Side-chain swaps in a nanobody designed against kiwifruit thaumatin-like protein

The target is the thaumatin-like protein of Actinidia deliciosa.

Target sequence: ATFNIINNCPFTVWAAAVPGGGKRLDRGQNWIINPGAGTKGARVWPRTGCNFDGAGRGKCQTGDCNGLLQCQAFGQPPNTLAEYALNQFNNLDFFDISLVDGFNVAMEFSPTSGGCTRGIKCTADINGQCPNELRAPGGCNNPCTVFKTDQYCCNSGNCGLTNFSKFFKDRCPDAYSYPKDDQTSTFTCPAGTNYKVVFCP

Starting nanobody, numbered sequentially along the chain: EVKLVESGGGLVQPGGSLRLSCAASGFSFFAFDMGWYRQTPGKQRDLVADIDVSGNTGYGDSVKGRFTISRDNTKNTVYLQMNSLKPEDTAVYYCAAESILHADRMYWGQGTQVTVSS

Folding the sequences together gives this model.
């Protein structure tokens, strides 16, 4: 598939992808990646406040992946996630926006090829309205990151909605607000669909 | 409200058979790879068998040829057929669901005891 990753923010975003690596995107720039059929557990996310040397080593304020421009692992929260799995059961792609690792940059994740039209946006002012307990430099953490309890992280599978998950869900109804939010937050397209991921849509 | 509920465990003689079932609810079953793990006291959970959303299977070396994993997407259920059981198969067996989307997310059942003893 073809993914067009676009920075429409008035600030530089260092886009990250596993698989795919990473790329600095100044305002209006894009990056095209071509994840293979059958790719799963995959992520695209924005990084902000980054500084990298000529060898691609440094640090990001949000979404940092062990100090590498070319990510080999997932980023450090907070970071808004685009998640996907291609060519899965019943010849479907699965995709979502997830706030389970928090929020840093507004995002759209939408199909761009015919036959599939349902996209996802999370564009509310989450950073400006972030509860004090969840505030982080450059973003807004999920309570799982801050408190690390099973109530918020759902590692044992015994959890429910909280006031914190409601904060995220009210602002981005189509995005994961907590780990068990599958019923409202997972979307599908036919396998072979192309996509865009737009920062600050 | 993710739930994974195992059943079918019990006491069985060496050479016998058991069929484990895991009923899943609260998530889109076909968006999860499924697996069976087992654990004896004081040890880590070991992968016994897994089955991806497309039906491809994998098995731990000690159970190949004796155990068969399957899934029924219409019943949201995964099965483990265990044949030719040996005393070393004695363990608590756990059903697990791994999201195809959320690479670090795994849900676990409460476990069902299998005891192989004469």
């Amino acid at each position: 598939a073809t993914f067009n990753i676009i920075n429409n923010c008035p600030f530089t975003v260092w886009a990250a992808a596993v698989p795919g690596g990473g790329k600095r995107l100044d305002r209006g720039q894009n990056w095209i990646i071509n994840p293979g059929a059958g790719t799963k557990g995959a992520r695209v996310w924005p990084r902000t406040g980054c500084n990298f040397d000529g060898a691609g080593r440094g640090k990001c304020q949000t979404g940092d992946c062990n100090g590498l421009l070319q990510c080999q692992a997932f980023g450090q929260p907070p970071n808004t996630l685009a998640e996907y799995a291609l060519n899965q059961f019943n010849n479907l792609d699965f995709f979502d926006i997830s706030l389970v690792d928090g929020f840093n940059v507004a995002m759209e994740f939408s199909p761009t090829s015919g036959g599939c039209t349902r996209g996802i946006k999370c564009t509310a002012d989450i950073n400006g309205q972030c509860p004090n307990e969840l505030r982080a430099p450059g973003g807004c953490n999920n309570p799982c990151t801050v408190f690390k309890t099973d109530q918020y992280c759902c590692n044992s599978g015994n959890c429910g909605l909280t006031n914190f998950s409601k904060f995220f869900k009210d602002r981005c109804p189509d995005a994961y607000s907590y780990p068990k939010d599958d019923q409202t937050s997972t979307f599908t397209c036919p396998a072979g669909t192309n996509y865009k991921v737009v920062f600050c849509p | 409200e993710v739930k994974l509920v195992e059943s079918g465990g019990g006491l069985v003689q060496p050479g016998g058979s058991l069929r484990l079932s895991c009923a899943a609810s609260g998530f889109s079953f076909f968006a999860f790879d499924m697996g069976w793990y087992r654990q004896t006291p004081g040890k880590q959970r070991d992968l016994v068998a897994d089955i991806d959303v497309s039906g491809n299977t994998g098995y731990g070396d000690s159970v190949k040829g004796r155990f068969t994993i399957s899934r029924d997407n219409t019943k949201n259920t995964v099965y483990l057929q265990m044949n030719s059981l040996k005393p070393e198969d004695t363990a608590v067996y756990y059903c697990a669901a791994e999201s195809i989307l959320h690479a670090d997310r795994m849900y676990w059942g409460q476990g069902t005891q299998v005891t192989v003893s004469s």

All structures and outcomes here are computed from predicted complexes and their interfaces, and none is measured.

1. The swap V53T, in the binder's CDR2, gives a far better predicted binder. Valine rests against target Q88. Threonine is similar in size but carries a hydroxyl, and it hydrogen-bonds to target Q88 and the backbone of F89 while packing against F89. Satisfying these polar groups without added bulk probably explains the gain. This candidate becomes the reference, the design on which further swaps are made and judged.

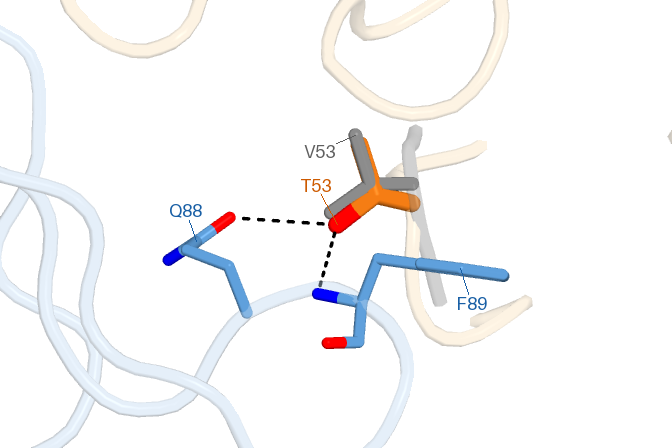
V53T beside target Q88 and F89, with the old side chain in gray, the new one in orange and target residues in blue. Throughout, dashed lines are the polar contacts of just the one model drawn; the text goes by what most predictions agree on, which may be fewer bonds.

2. With H102R/R105I, both in CDR3, the modelled interaction gets much weaker. H102 hydrogen-bonds to target E83 and Y176. Arginine forms a salt bridge with E83, but leaves Y176 and brings its positive charge close to target R43. I105 gives up the hydrogen bonds to the target backbone at C153 and C154 and the packing against P179. Either swap could be responsible, and neither is kept.

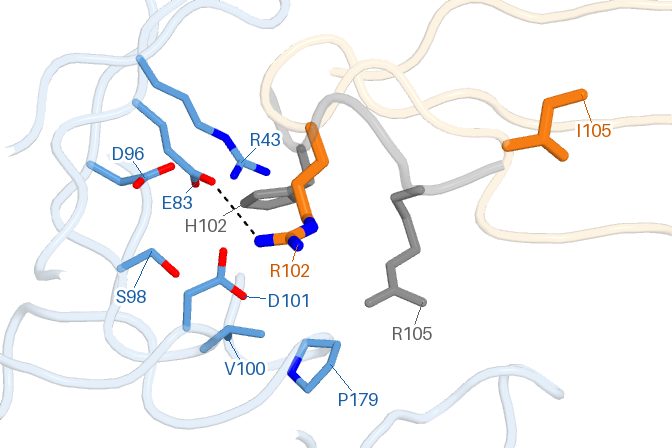
H102R/R105I among target residues including R43, E83 and P179.

3. The CDR1 pair S28I/F30Y is slightly superior by the score. S28 has no stable partner, whereas isoleucine reaches target D182. Tyrosine lies against target F89 and F94 as phenylalanine does. The added packing at position 28 may account for the small gain, although the swaps are not tested separately. Both enter the reference.

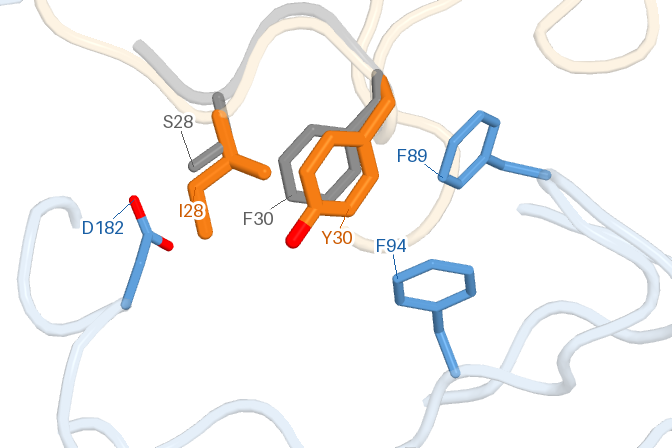
S28I/F30Y with target F89, F94 and D182.

4. R105Q is predicted to be neutral. Glutamine keeps the hydrogen bond to the backbone of target C154 but loses the contacts with C153 and P179. A positive charge therefore seems unnecessary at this CDR3 position. The reference retains arginine.

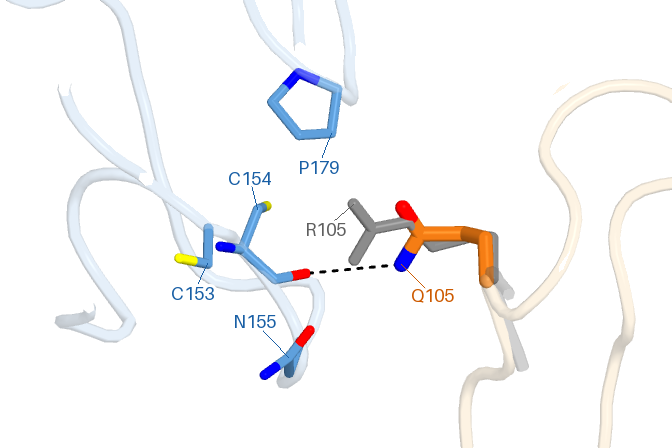
R105Q near target C153, C154, N155 and P179.

5. The candidate carrying I28N/D33Q in CDR1 is far less likely to bind, by the model. The salt bridge from D33 to target K40 becomes a hydrogen bond from an uncharged amide, and N28 only grazes target D182. Since introducing I28 accompanies just a slight gain, the lost charge pair is the likelier cause. Both swaps are discarded.

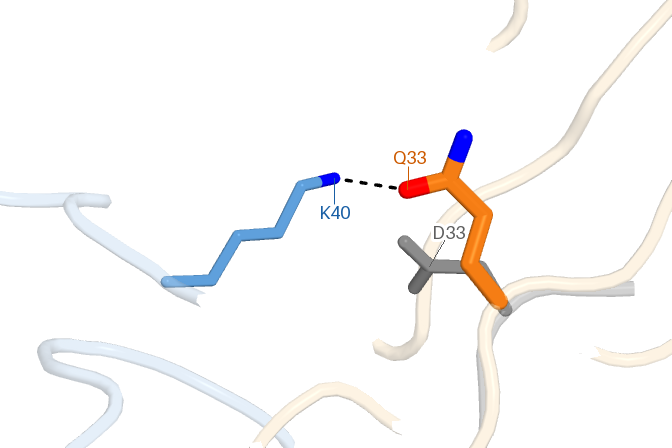
D33Q beside target K40.

6. D33S/Y107V, in CDR1 and CDR3, yields a much poorer predicted binder. Serine, like glutamine, hydrogen-bonds to target K40 without complementing its charge. Valine loses the contact that the larger tyrosine makes with target G157. A second large loss on removing D33 suggests that the salt bridge matters, though each removal comes with another swap. The reference stands.

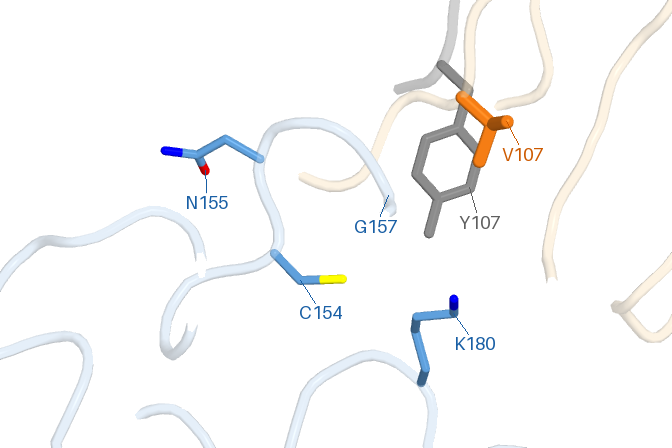
Y107V with target C154, N155, G157 and K180.

7. H102R/R105D is predicted to be deleterious. Here R102 forms a salt bridge with target D182 and a hydrogen bond to the backbone of P179. It packs against target E83 and Y176 but lacks histidine's hydrogen bonds to them. D105 places a negative charge near target D182. That repulsion, or an awkward fit of the long arginine, may outweigh the new contacts, and the pair is dropped.

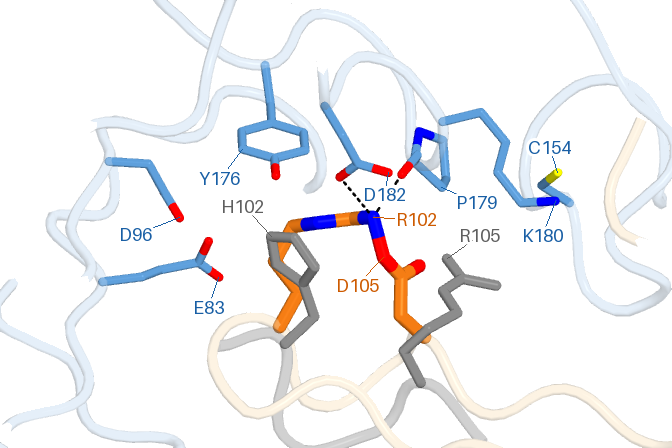
H102R/R105D among target residues including E83, Y176, P179 and D182.

8. With A31L/S99H, the modelled interaction gets stronger. In CDR1, alanine scarcely reaches target F94, while leucine packs against both F94 and D182. In CDR3, histidine hydrogen-bonds to target D182 from a position where serine has no lasting contact. The larger side chains appear to fill unused space, although their shares of the gain are unknown. Both are carried forward, even though binder H102 loses its hydrogen bond to target Y176.

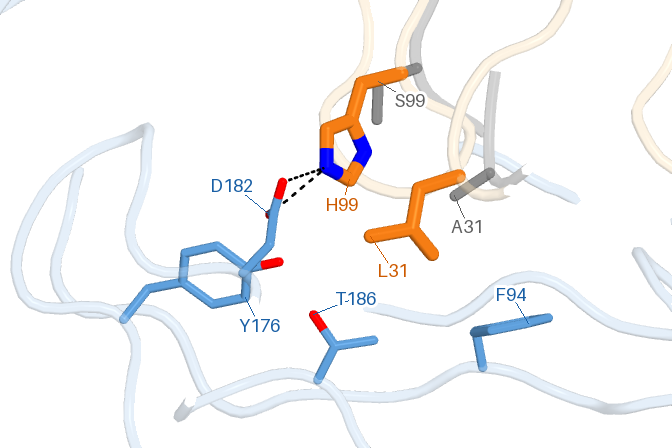
A31L/S99H with target F94, Y176, D182 and T186.

9. The CDR3 pair A103L/M106T is about level with the reference by the score. Alanine touches target G41 and F74, and leucine keeps only G41. Methionine merely brushes target N155, so little is lost when threonine makes no stable contact. Hydrogen bonds elsewhere are both gained and lost. Neither swap is adopted.

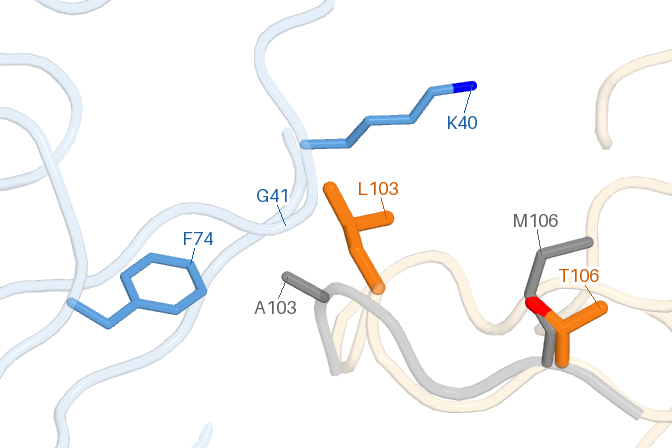
A103L/M106T with target K40, G41 and F74.

10. R105L leaves the design about as likely to bind, by the model. The leucine side chain cannot reproduce arginine's hydrogen bonds to the target backbone at C153 and C154, and it makes only glancing contact with C154 and P179. Together with R105Q, this suggests that those bonds add little, perhaps because water can satisfy the same groups. R105 stays.

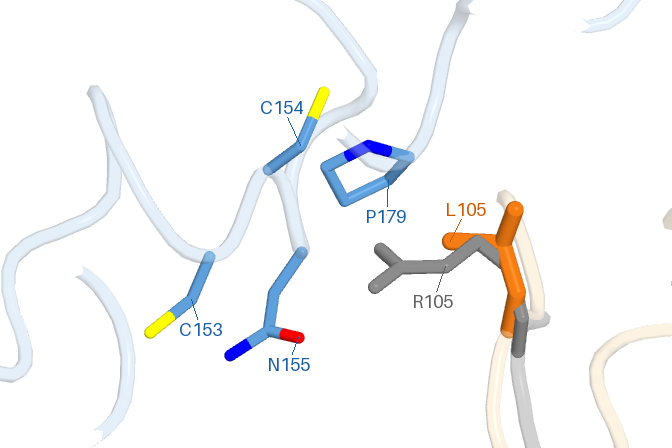
R105L near target C153, C154, N155 and P179.

11. S54Q/Y107L is slightly inferior by the score. In CDR2, glutamine preserves serine's hydrogen bond to the backbone of target Q88 and adds packing there. In CDR3, leucine only skims target N155, S156 and G157, whereas tyrosine lies against S156 and G157. A broad ring may cover these small residues better, but the effect cannot be assigned to one swap. The reference is unchanged.

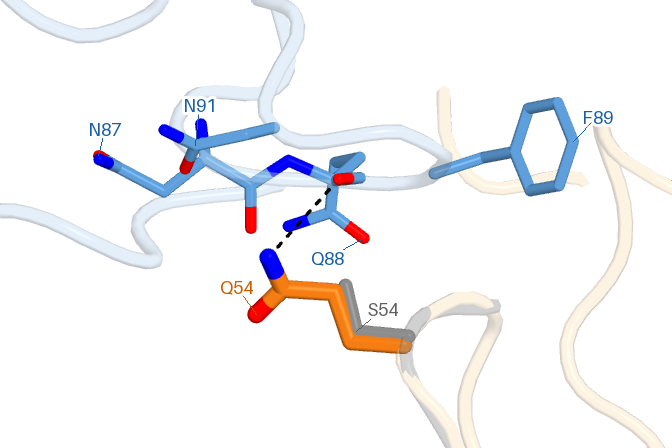
S54Q beside target N87, Q88, F89 and N91.

12. D52Y/A103I makes a poorer predicted binder. Isoleucine keeps alanine's contacts with target G41 and F74. In CDR2, tyrosine packs against target K40, which aspartate hardly reaches, but the neighbouring binder residues T53 and S54 lose their hydrogen bonds to the target backbone at F89 and Q88. The bulky ring may displace the loop, and it also removes a negative charge near the lysine. The candidate is set aside.

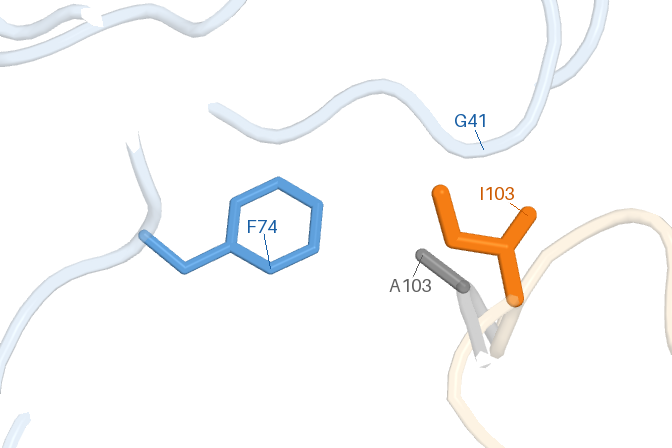
A103I with target G41 and F74.

13. For A103V, the predicted effect is neutral. Valine meets target G41 and F74 just as alanine does, with no evident return on its extra bulk. Tolerance of this branched side chain hints that D52Y causes the loss in the previous candidate, though isoleucine is not tested alone. The reference keeps alanine.

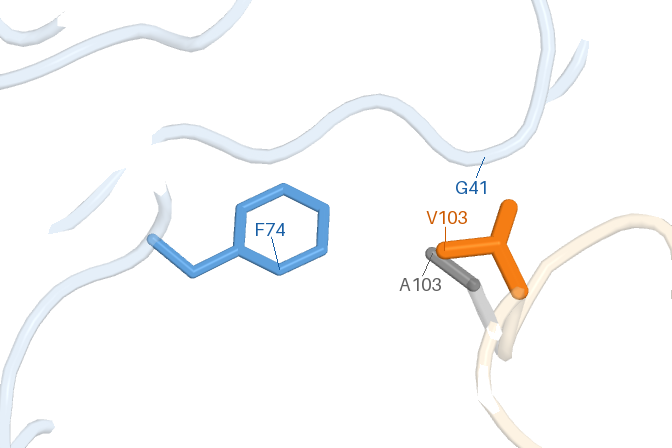
A103V with target G41 and F74.

14. T53M/I100N is predicted to be strongly deleterious. Methionine packs against target Q88 and F94 but forfeits threonine's hydrogen bonds. In CDR3, I100 packs against target A85, Q88 and F94 and shares a main-chain hydrogen bond with G41. Asparagine exchanges these for contact with target K40 and a hydrogen bond to Q88. A polar site thus receives a nonpolar side chain and a largely nonpolar site a polar one, and either mismatch could be costly. Neither swap is retained.

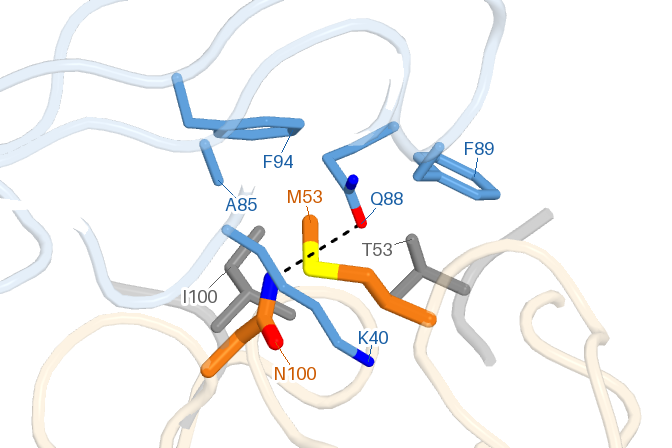
T53M/I100N with target K40, A85, Q88, F89 and F94.

15. With S54Y/I100M, the design is less likely to bind, by the model. Tyrosine lies against target Q88 and N91 but lacks serine's hydrogen bond to the Q88 backbone. Methionine keeps all of isoleucine's partners. The lost bond or methionine's greater flexibility may matter, but the contacts do not settle the cause. The reference stays as it is.

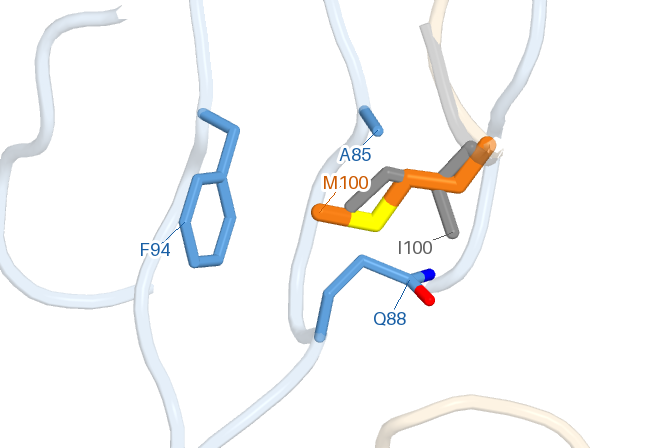
I100M beside target A85, Q88 and F94.

16. A103L, now on its own, leaves the modelled interaction essentially unchanged. Leucine again holds target G41 and loses F74, while binder R105 shifts its hydrogen bonding from the target backbone at C153 and C154 to that of P179. As in candidate 9, a larger side chain brings no advantage here, and the swap is not kept.

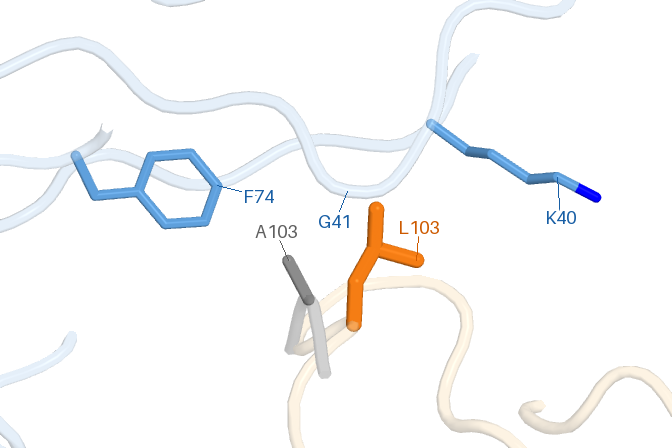
A103L near target K40, G41 and F74.

17. Y30N/H102V is roughly equal to the reference by the score. N30 keeps target F89 but loses F94, which binder L31 still covers. V102 packs against target Y176 without histidine's hydrogen bond to E83. Unless the swaps offset each other, neither the ring at position 30 nor that bond appears essential in this background. The pair is not adopted.

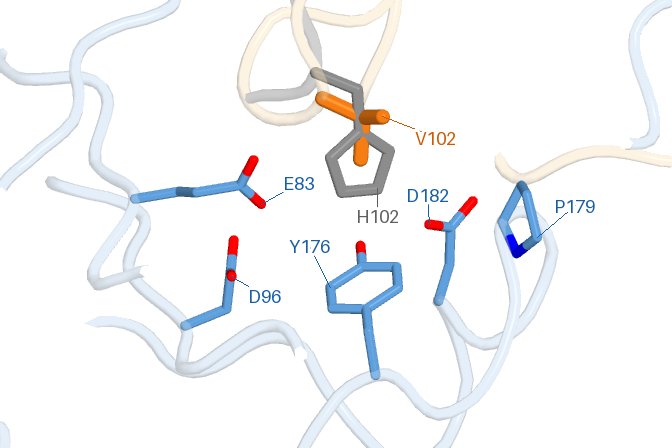
H102V with target E83, D96, Y176, P179 and D182.

The best design overall is candidate 8, which carries S28I/F30Y/A31L/V53T/S99H. It is a far better predicted binder than the starting nanobody, and its interface is modelled with confidence.

Final sequence: EVKLVESGGGLVQPGGSLRLSCAASGFIFYLFDMGWYRQTPGKQRDLVADIDTSGNTGYGDSVKGRFTISRDNTKNTVYLQMNSLKPEDTAVYYCAAEHILHADRMYWGQGTQVTVSS

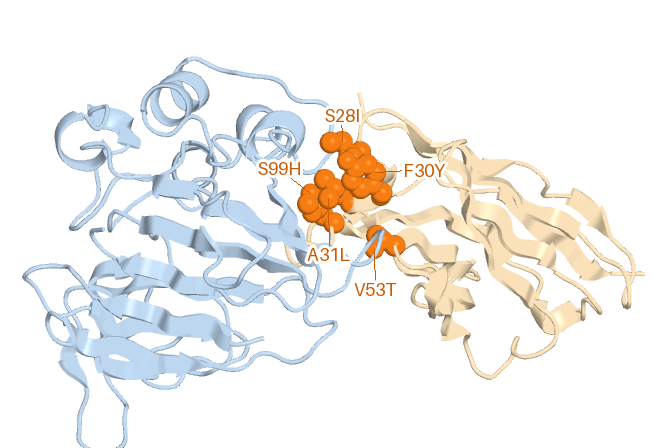
The final complex, with the target in pale blue, the binder in pale orange and the side chains that differ from the start as orange spheres.

Against this target, the predictions favor a hydrophobic centre bordered by well-matched polar groups. Binder Y30, L31, I100 and L101 gather around target F94, with I100 and L101 also covering A85. Isoleucine is the preferred choice at position 100, although its alternatives appear only in paired swaps. The clearest single preference is threonine at binder position 53, a small side chain that hydrogen-bonds at target Q88 and F89. Paired swaps further support an acidic residue at 33 opposite target K40, serine at 54, and tyrosine at 107 against target S156 and G157. They also favor reaching target D182 with aliphatic side chains at 28 and 31 and a hydrogen-bonding histidine at 99.

Other binder positions are more permissive. Position 103 accepts alanine, valine or leucine, 105 accepts arginine, glutamine or leucine, and asparagine at 30 is tolerated together with valine at 102. The predictions disfavor candidates that neutralize D33, put bulky side chains at 52 to 54, make 100 polar, introduce arginine at 102, or place an acid at 105 near target D182, though none of these changes is tested in isolation.